# Reshaping a nanobody against a tetratricopeptide repeat protein

The target is a tetratricopeptide repeat protein from Polyangiaceae.

Target sequence: MRRIGALVAWSFCLFALGCGSYLGSAQRAYQEGRYLEAAENLGDHEAEVPRLPPAKQANYGLYRGLSLMRLGDHDAASQWLDFAANVEQKRPGSLLPAQRRELEDARDKLAKTVETESATGPLALPTRPVSDEQP

Starting nanobody, numbered sequentially along the chain: QVQLVESGGGLVRPGGSLRLSCAASGSTVSDYSTGWYRQAPGKQRELVARILTFGFINYADSVKGRFTISRDNAKNAVYLQMNSLKPEDTAVYYCNAYDLNRLGANYWGQGTQVTVSS

Predicted complex (target, then binder):
Amino acid sequence: MRRIGALVAWSFCLFALGCGSYLGSAQRAYQEGRYLEAAENLGDHEAEVPRLPPAKQANYGLYRGLSLMRLGDHDAASQWLDFAANVEQKRPGSLLPAQRRELEDARDKLAKTVETESATGPLALPTRPVSDEQP
Amino acid sequence: QVQLVESGGGLVRPGGSLRLSCAASGSTVSDYSTGWYRQAPGKQRELVARILTFGFINYADSVKGRFTISRDNAKNAVYLQMNSLKPEDTAVYYCNAYDLNRLGANYWGQGTQVTVSS
Repeated sequence: MRRIGALVAWSFCLFALGCGSYLGSAQRAYQEGRYLEAAENLGDHEAEVPRLPPAKQANYGLYRGLSLMRLGDHDAASQWLDFAANVEQKRPGSLLPAQRRELEDARDKLAKTVETESATGPLALPTRPVSDEQP
Repeated sequence: QVQLVESGGGLVRPGGSLRLSCAASGSTVSDYSTGWYRQAPGKQRELVARILTFGFINYADSVKGRFTISRDNAKNAVYLQMNSLKPEDTAVYYCNAYDLNRLGANYWGQGTQVTVSS
């Protein structure tokens, strides 16, 4: 599949995040498949998130969520993608149109994955929970 | 390790209110993403409300405008104020704490039953 997103990603980095920042570095790491690096870089800066402008907050949530999803931490991924969606809802335009589509696609995929794991996996809650079976 | 104990469940008539409490011990509750899930008999567990470490709050669409999550860091507790209760809110409600910075650090309470019935 041909990647037109490289030019869009660089334009977004220059336009919204500033190249060389931890947000730009995390976005690049995610796009290059280095998901753990992206998630850890963003995690190291979590305390700054409340002070970021909406565009940076939404991008923070998007790439942290996307990276965690790829790492298989679906619960944490869902929480960060929901944060990004809420920022975009309150301030439309915080994400580029392609990023909004990626966000909603990821949230839909996570909703299907969580339903499957809850219905069939060992993570499903019992109808009468037992406290001593939580590894 | 954080330990979570829910309370405040019970039987209430439609349109009534309940306040659920989740007392945390062993760790500071504000270090976690915390929230409430519910599971009705024969249904999947679903998110009700969640508050992230820095205070961002998210609600399920089915409870927006009726339920309010809050956190009291001095009491190390999380609350769910449930107003305008409907029979479909009947479920076991679980408190959850999740360390967003550490994969797999996910803690659950034992649950408290909420029954909304005429």

All structures and effects on binding here are computed predictions, untested by experiment.

## 1. Positions 52 and 56

What is your call on the nanobody replacements L to W at position 52 and F to N at position 56: keep, cut, or indifferent? Cut; predicted binding worsens sharply.

In the parent sequence, our best design so far, CDR2 residue L52 rests against target W80, and F56 against target F83 and N86. The variant cannot be placed reliably on the target. Crowding by tryptophan or loss of the phenyl ring could each be responsible.

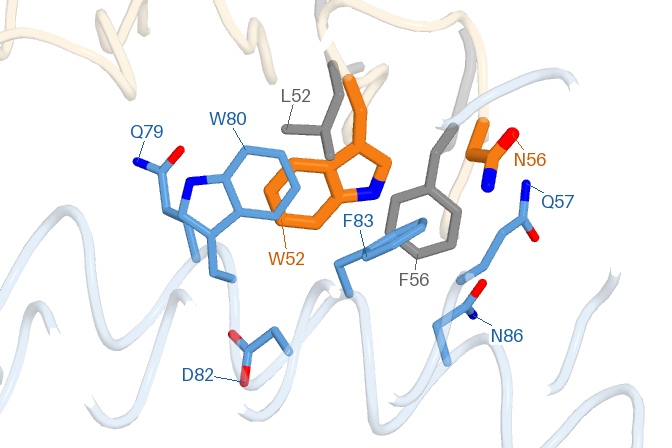
L to W at position 52 and F to N at position 56 near target W80, F83 and N86, with old side chains gray, new ones orange and target residues blue. The close-ups each come from a single predicted structure, whose polar contacts are dashed; some don't hold up in repeat predictions, and the text doesn't count them.

## 2. Position 54

Does F to E at position 54 undermine what the parent sequence does well? Yes, the prediction is far worse, so F54 stays.

This CDR2 ring lies against target V49, P50, W80 and F83. With glutamate, no dependable binding arrangement emerges, probably because burying a charge against this nonpolar patch is costly.

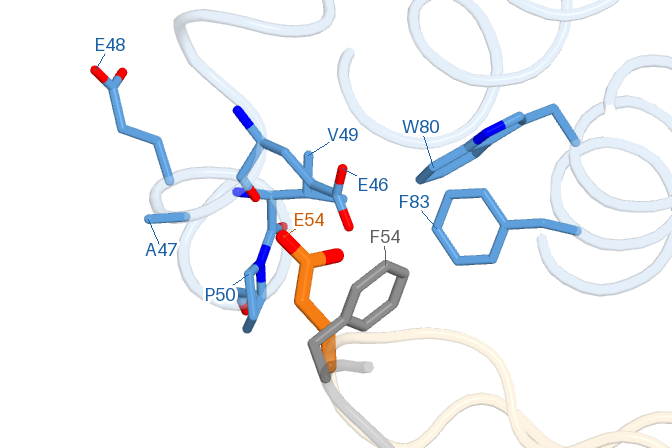
F to E at position 54, overlaid on the parent's pose beside target V49, P50, W80 and F83.

## 3. Position 56

Does the variant with F to G at position 56 show enhanced affinity? No, predicted affinity is greatly diminished, and F56 stays.

Glycine removes the ring that covers target F83 and N86, and the modeled complex becomes uncertain. That packing appears important, though glycine may also loosen the backbone.

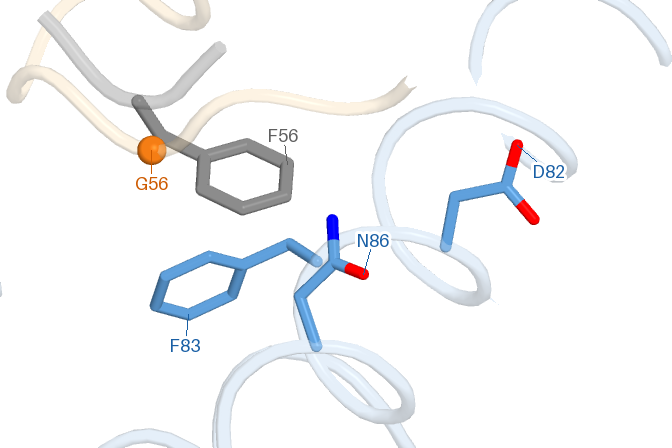
F to G at position 56, with target D82, F83 and N86.

## 4. Positions 56 and 98

Would you keep F to R at position 56 together with Y to S at position 98? Cut them; modeled binding is much weaker.

In the parent sequence, CDR3 residue Y98 hydrogen-bonds to target D73 and touches D75 and A76, while the binder's F56 covers target F83 and N86. Without these two rings, no convincing complex forms in the model, and we cannot apportion the blame.

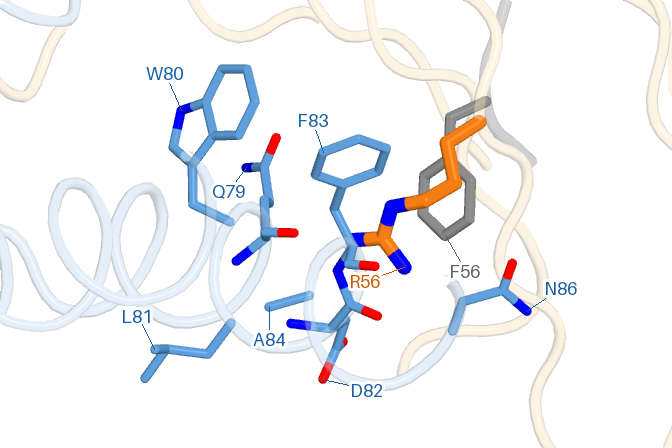
F to R at position 56, overlaid on the parent's pose beside target D82, F83 and N86.

## 5. Position 52

Does L to M at position 52 undermine the parent's strengths? No, it builds on them with a large predicted gain, and this variant becomes the parent sequence.

Methionine retains leucine's contact with target W80 and also reaches Q79. The nanobody shifts, and its G104 backbone gains a hydrogen bond to target D73. A flexible, unbranched side chain plausibly fits this spot better, letting the rest of the interface settle.

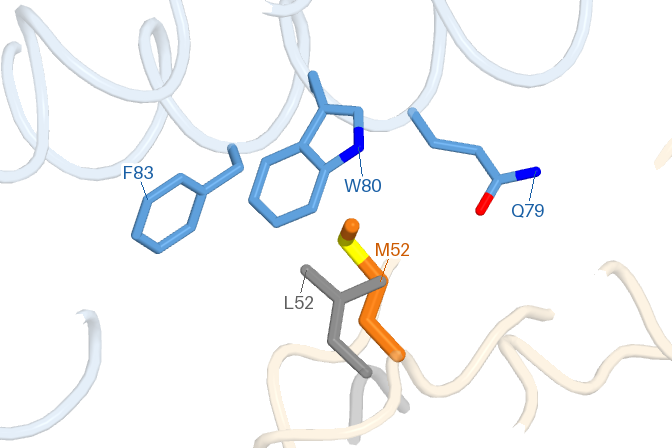
L to M at position 52, with target Q79, W80 and F83.

## 6. Position 100

Does L to M at position 100 enhance affinity? No, predicted affinity is comparable, so L100 stays.

Both residues touch target W80 and hydrogen-bond through their backbone to target R64. Methionine loses contact with target A76, while framework Q44 gains a hydrogen bond to the backbone of target E115. The preserved contacts may be the ones that matter.

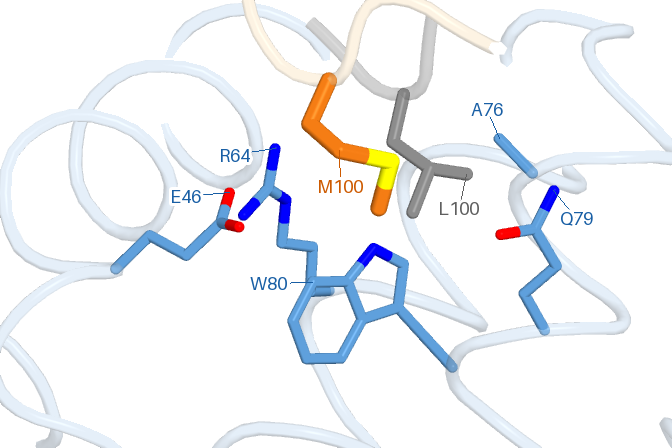
L to M at position 100, with target R64, A76 and W80.

## 7. Position 52

Keep, cut, or indifferent: M to E at position 52? Cut; computed binding falls steeply.

M52 lies against target Q79 and W80, whereas the glutamate variant has no trustworthy placement. The side chains are similar in length, so the likely problem is a carboxylate giving up water beside an aromatic ring.

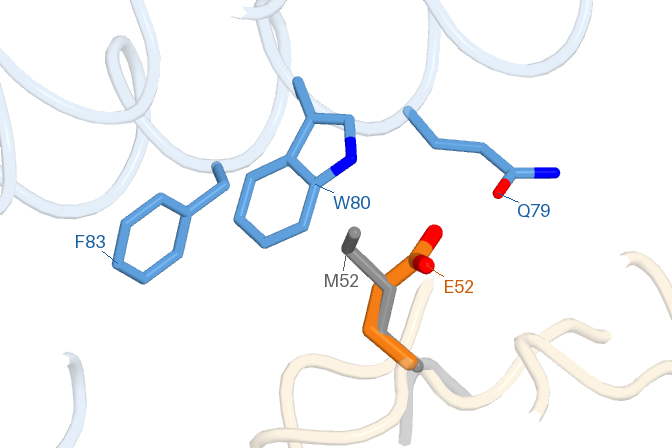
M to E at position 52, with target Q79, W80 and F83.

## 8. Positions 56 and 103

Do F to Y at position 56 and L to Q at position 103 undermine the parent sequence? No, the variant keeps pace in the prediction, but is not adopted.

Tyrosine preserves packing against target F83 and N86 and adds a hydrogen bond to N86. Glutamine trades leucine's contact with target L71 for a hydrogen bond to the backbone of target G72. Binder R50 gains a salt bridge to target D82, but binder N58 and G104 lose hydrogen bonds. The gains and losses seem to cancel.

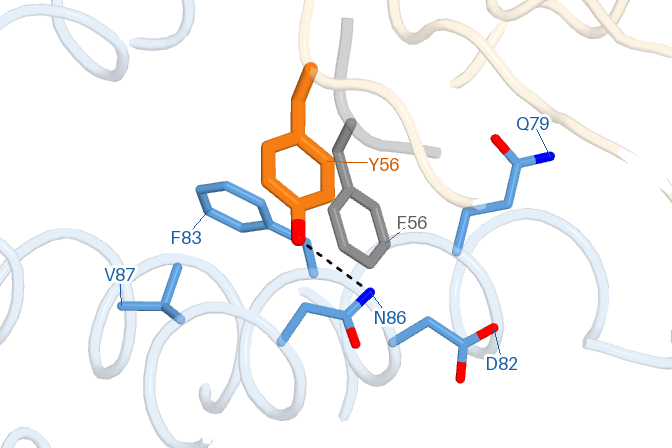
F to Y at position 56, with target D82, F83 and N86.

## 9. Positions 103 and 104

Is affinity enhanced by L to F at position 103 with G to S at position 104? No, it is predicted to be similar, and the parent sequence stands.

Phenylalanine keeps leucine's contacts with target L71 and D73 and extends to L36 and L68. Serine preserves glycine's backbone hydrogen bond to target D73. The contacts do not explain why the extra packing earns nothing.

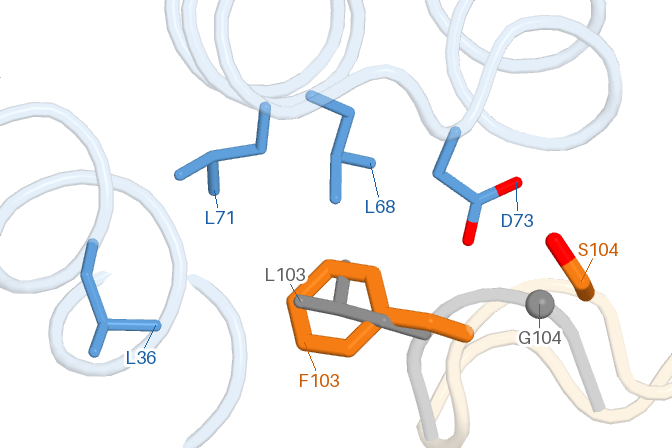
L to F at position 103 and G to S at position 104, with target L36, L68, L71 and D73.

## 10. Position 98

What is your call on Y to K at position 98? Keep; predicted binding improves, giving us a new parent sequence.

Tyrosine's hydrogen bond to target D73 becomes a salt bridge, and contact with target A76 persists. As the nanobody shifts, its N106 gains a hydrogen bond to target D75, while its N58 loses one to target D82. A positive charge probably suits the acidic patch formed by target D73 and D75.

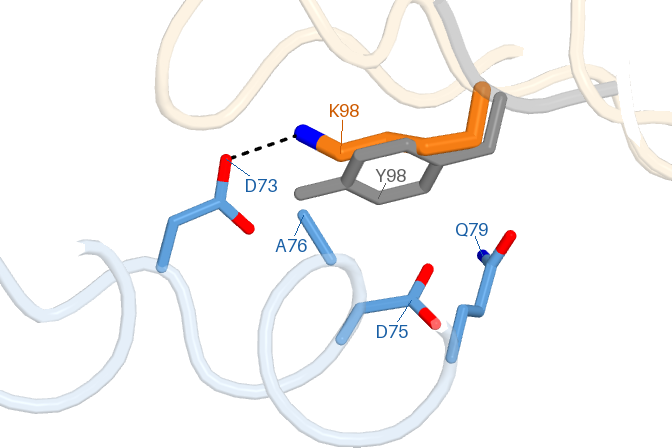
Y to K at position 98, with target D73, D75 and A76.

## 11. Position 103

Does L to V at position 103 undercut the parent sequence? No, modeled binding holds level, and L103 stays.

The shorter valine still touches target D73 but no longer reaches L71, and binder G104 loses its backbone hydrogen bond to target D73. Neither lost contact appears essential.

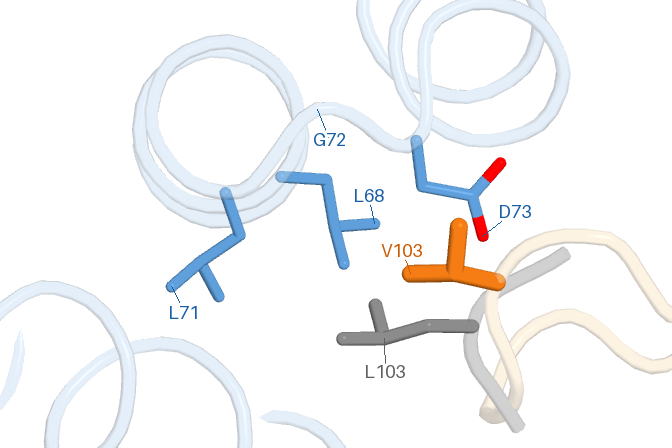
L to V at position 103, with target L71 and D73.

## 12. Positions 98 and 100

Does combining K to E at position 98 with L to M at position 100 raise affinity? No, expected affinity is far lower, and both are dropped.

Lysine's salt bridge gives way to a negative charge near target D73 and D75, although glutamate hydrogen-bonds to target Q79 and the A76 backbone. Methionine keeps leucine's contacts and makes little difference alone in variant 6, so charge reversal is the likelier cause.

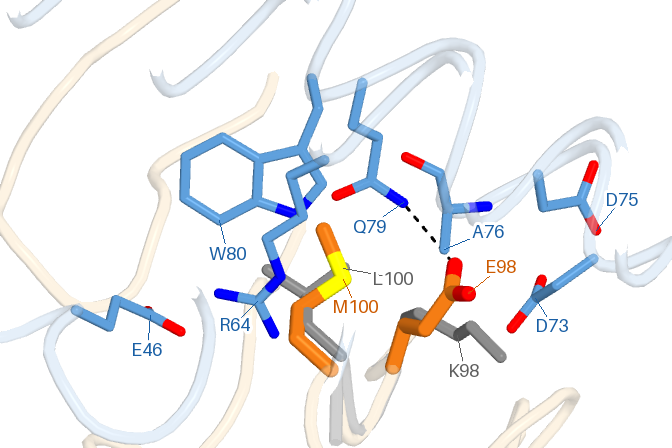
K to E at position 98 and L to M at position 100, with target R64, D73, D75 and W80.

## 13. Position 52

Should we keep M to F at position 52, cut it, or shrug? Cut; binding is predicted to be much worse.

Phenylalanine touches target Q79 and W80, just as methionine does. The nanobody moves, and its Y37 replaces its N106 in hydrogen-bonding to target D75. These contacts hardly explain so large a loss; perhaps a rigid ring cannot adapt as methionine can.

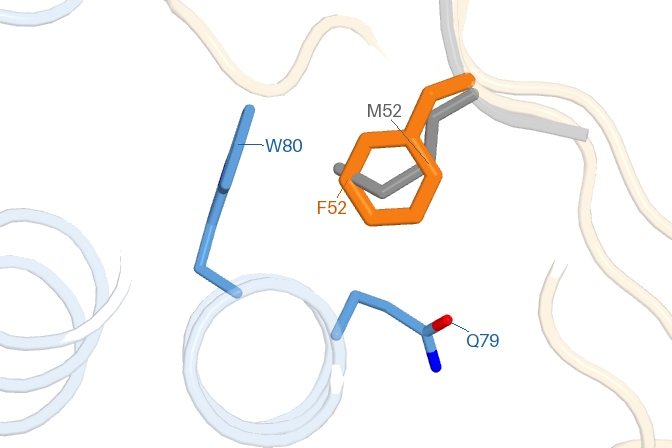
M to F at position 52, with target Q79 and W80.

## 14. Positions 98 and 103

Do K to W at position 98 and L to K at position 103 undermine the parent sequence? Yes, predicted binding suffers badly, so neither is kept.

Tryptophan leans on target D75 but cannot form the salt bridge to D73. The new lysine only grazes target D73 and loses leucine's contact with L71, while binder G104 and N106 lose their hydrogen bonds. A positive charge at position 103 apparently cannot stand in for one at 98, though the two effects are entangled.

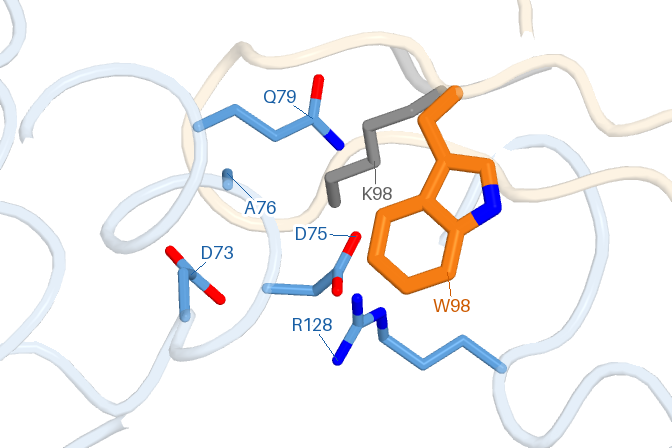
K to W at position 98, with target D73, D75 and A76.

## 15. Positions 54 and 102

Does the variant with F to V at position 54 and R to P at position 102 show enhanced affinity? Yes, predicted affinity is enhanced, and both enter the parent sequence.

Valine keeps contact with target V49, W80 and F83, exchanging P50 for E46. Where arginine merely brushes target D73, proline nestles against L36, L68 and L71, and may also stiffen CDR3. Binder L103 leaves target L71 and gains a backbone hydrogen bond to D73, while binder N101 loses its bond to target R64. The new nonpolar packing is an attractive explanation, but neither replacement is tested alone.

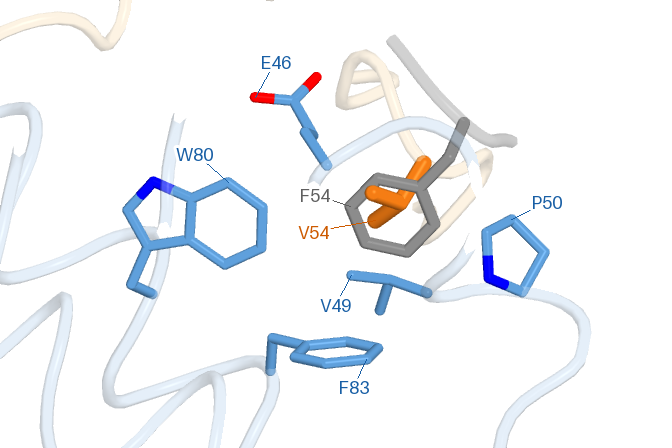
F to V at position 54, with target E46, V49, P50, W80 and F83.

## 16. Positions 33 and 50

Give me a call on S to D at position 33 with R to Q at position 50: keep, cut, or indifferent? Cut; computed binding worsens greatly.

In the parent sequence, S33 hydrogen-bonds to target Q79 and R50 rests against that same residue. The variant yields no reliable arrangement. Both replacements make the nanobody more negative, which may suit this acidic surface poorly, and either could disturb the fit around target Q79.

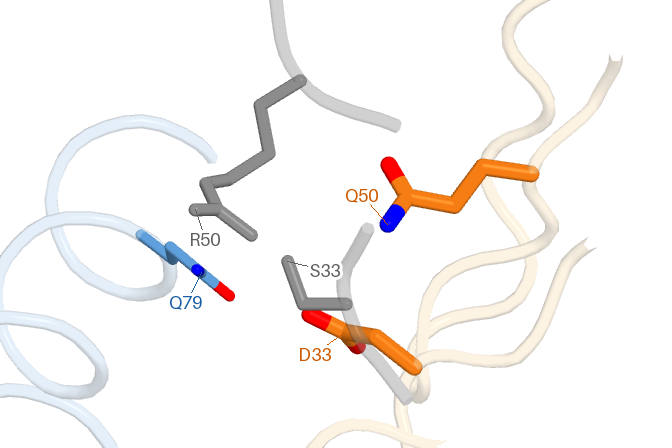
S to D at position 33 and R to Q at position 50, with target Q79.

## What does this target want?

The best design is variant 15, which carries M52, V54, K98 and P102 and is predicted to bind far better than the starting nanobody, with a confidently modeled interface.

Final sequence: QVQLVESGGGLVRPGGSLRLSCAASGSTVSDYSTGWYRQAPGKQRELVARIMTVGFINYADSVKGRFTISRDNAKNAVYLQMNSLKPEDTAVYYCNAKDLNPLGANYWGQGTQVTVSS

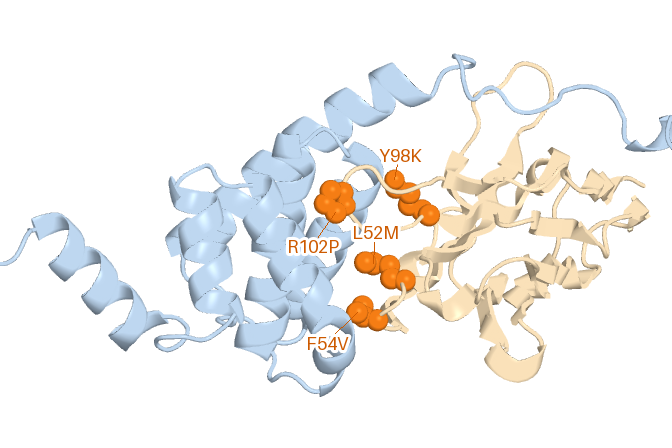
The final complex, with the target pale blue, the nanobody pale orange and the side chains that differ from the start as orange spheres.

The predictions favor a largely nonpolar CDR2 surface over target W80 and F83. Binder position 52 does best with flexible methionine. Position 54 accepts phenylalanine or, alongside P102, valine, and position 56 appears to need an aromatic ring.

In CDR3, they favor lysine at position 98, facing target D73 and D75, and leucine or methionine at position 100, against target W80. Proline at position 102, favored together with V54, covers target L36, L68 and L71, while binder position 103 tolerates several side chains. Binder S33 and R50 are best retained around target Q79.

The predictions argue against glutamate at binder positions 52, 54 and 98, bulky rings at 52, and removing the ring at 56. They also show that extra contacts alone need not improve a design: matching each patch's charge and shape appears to matter more.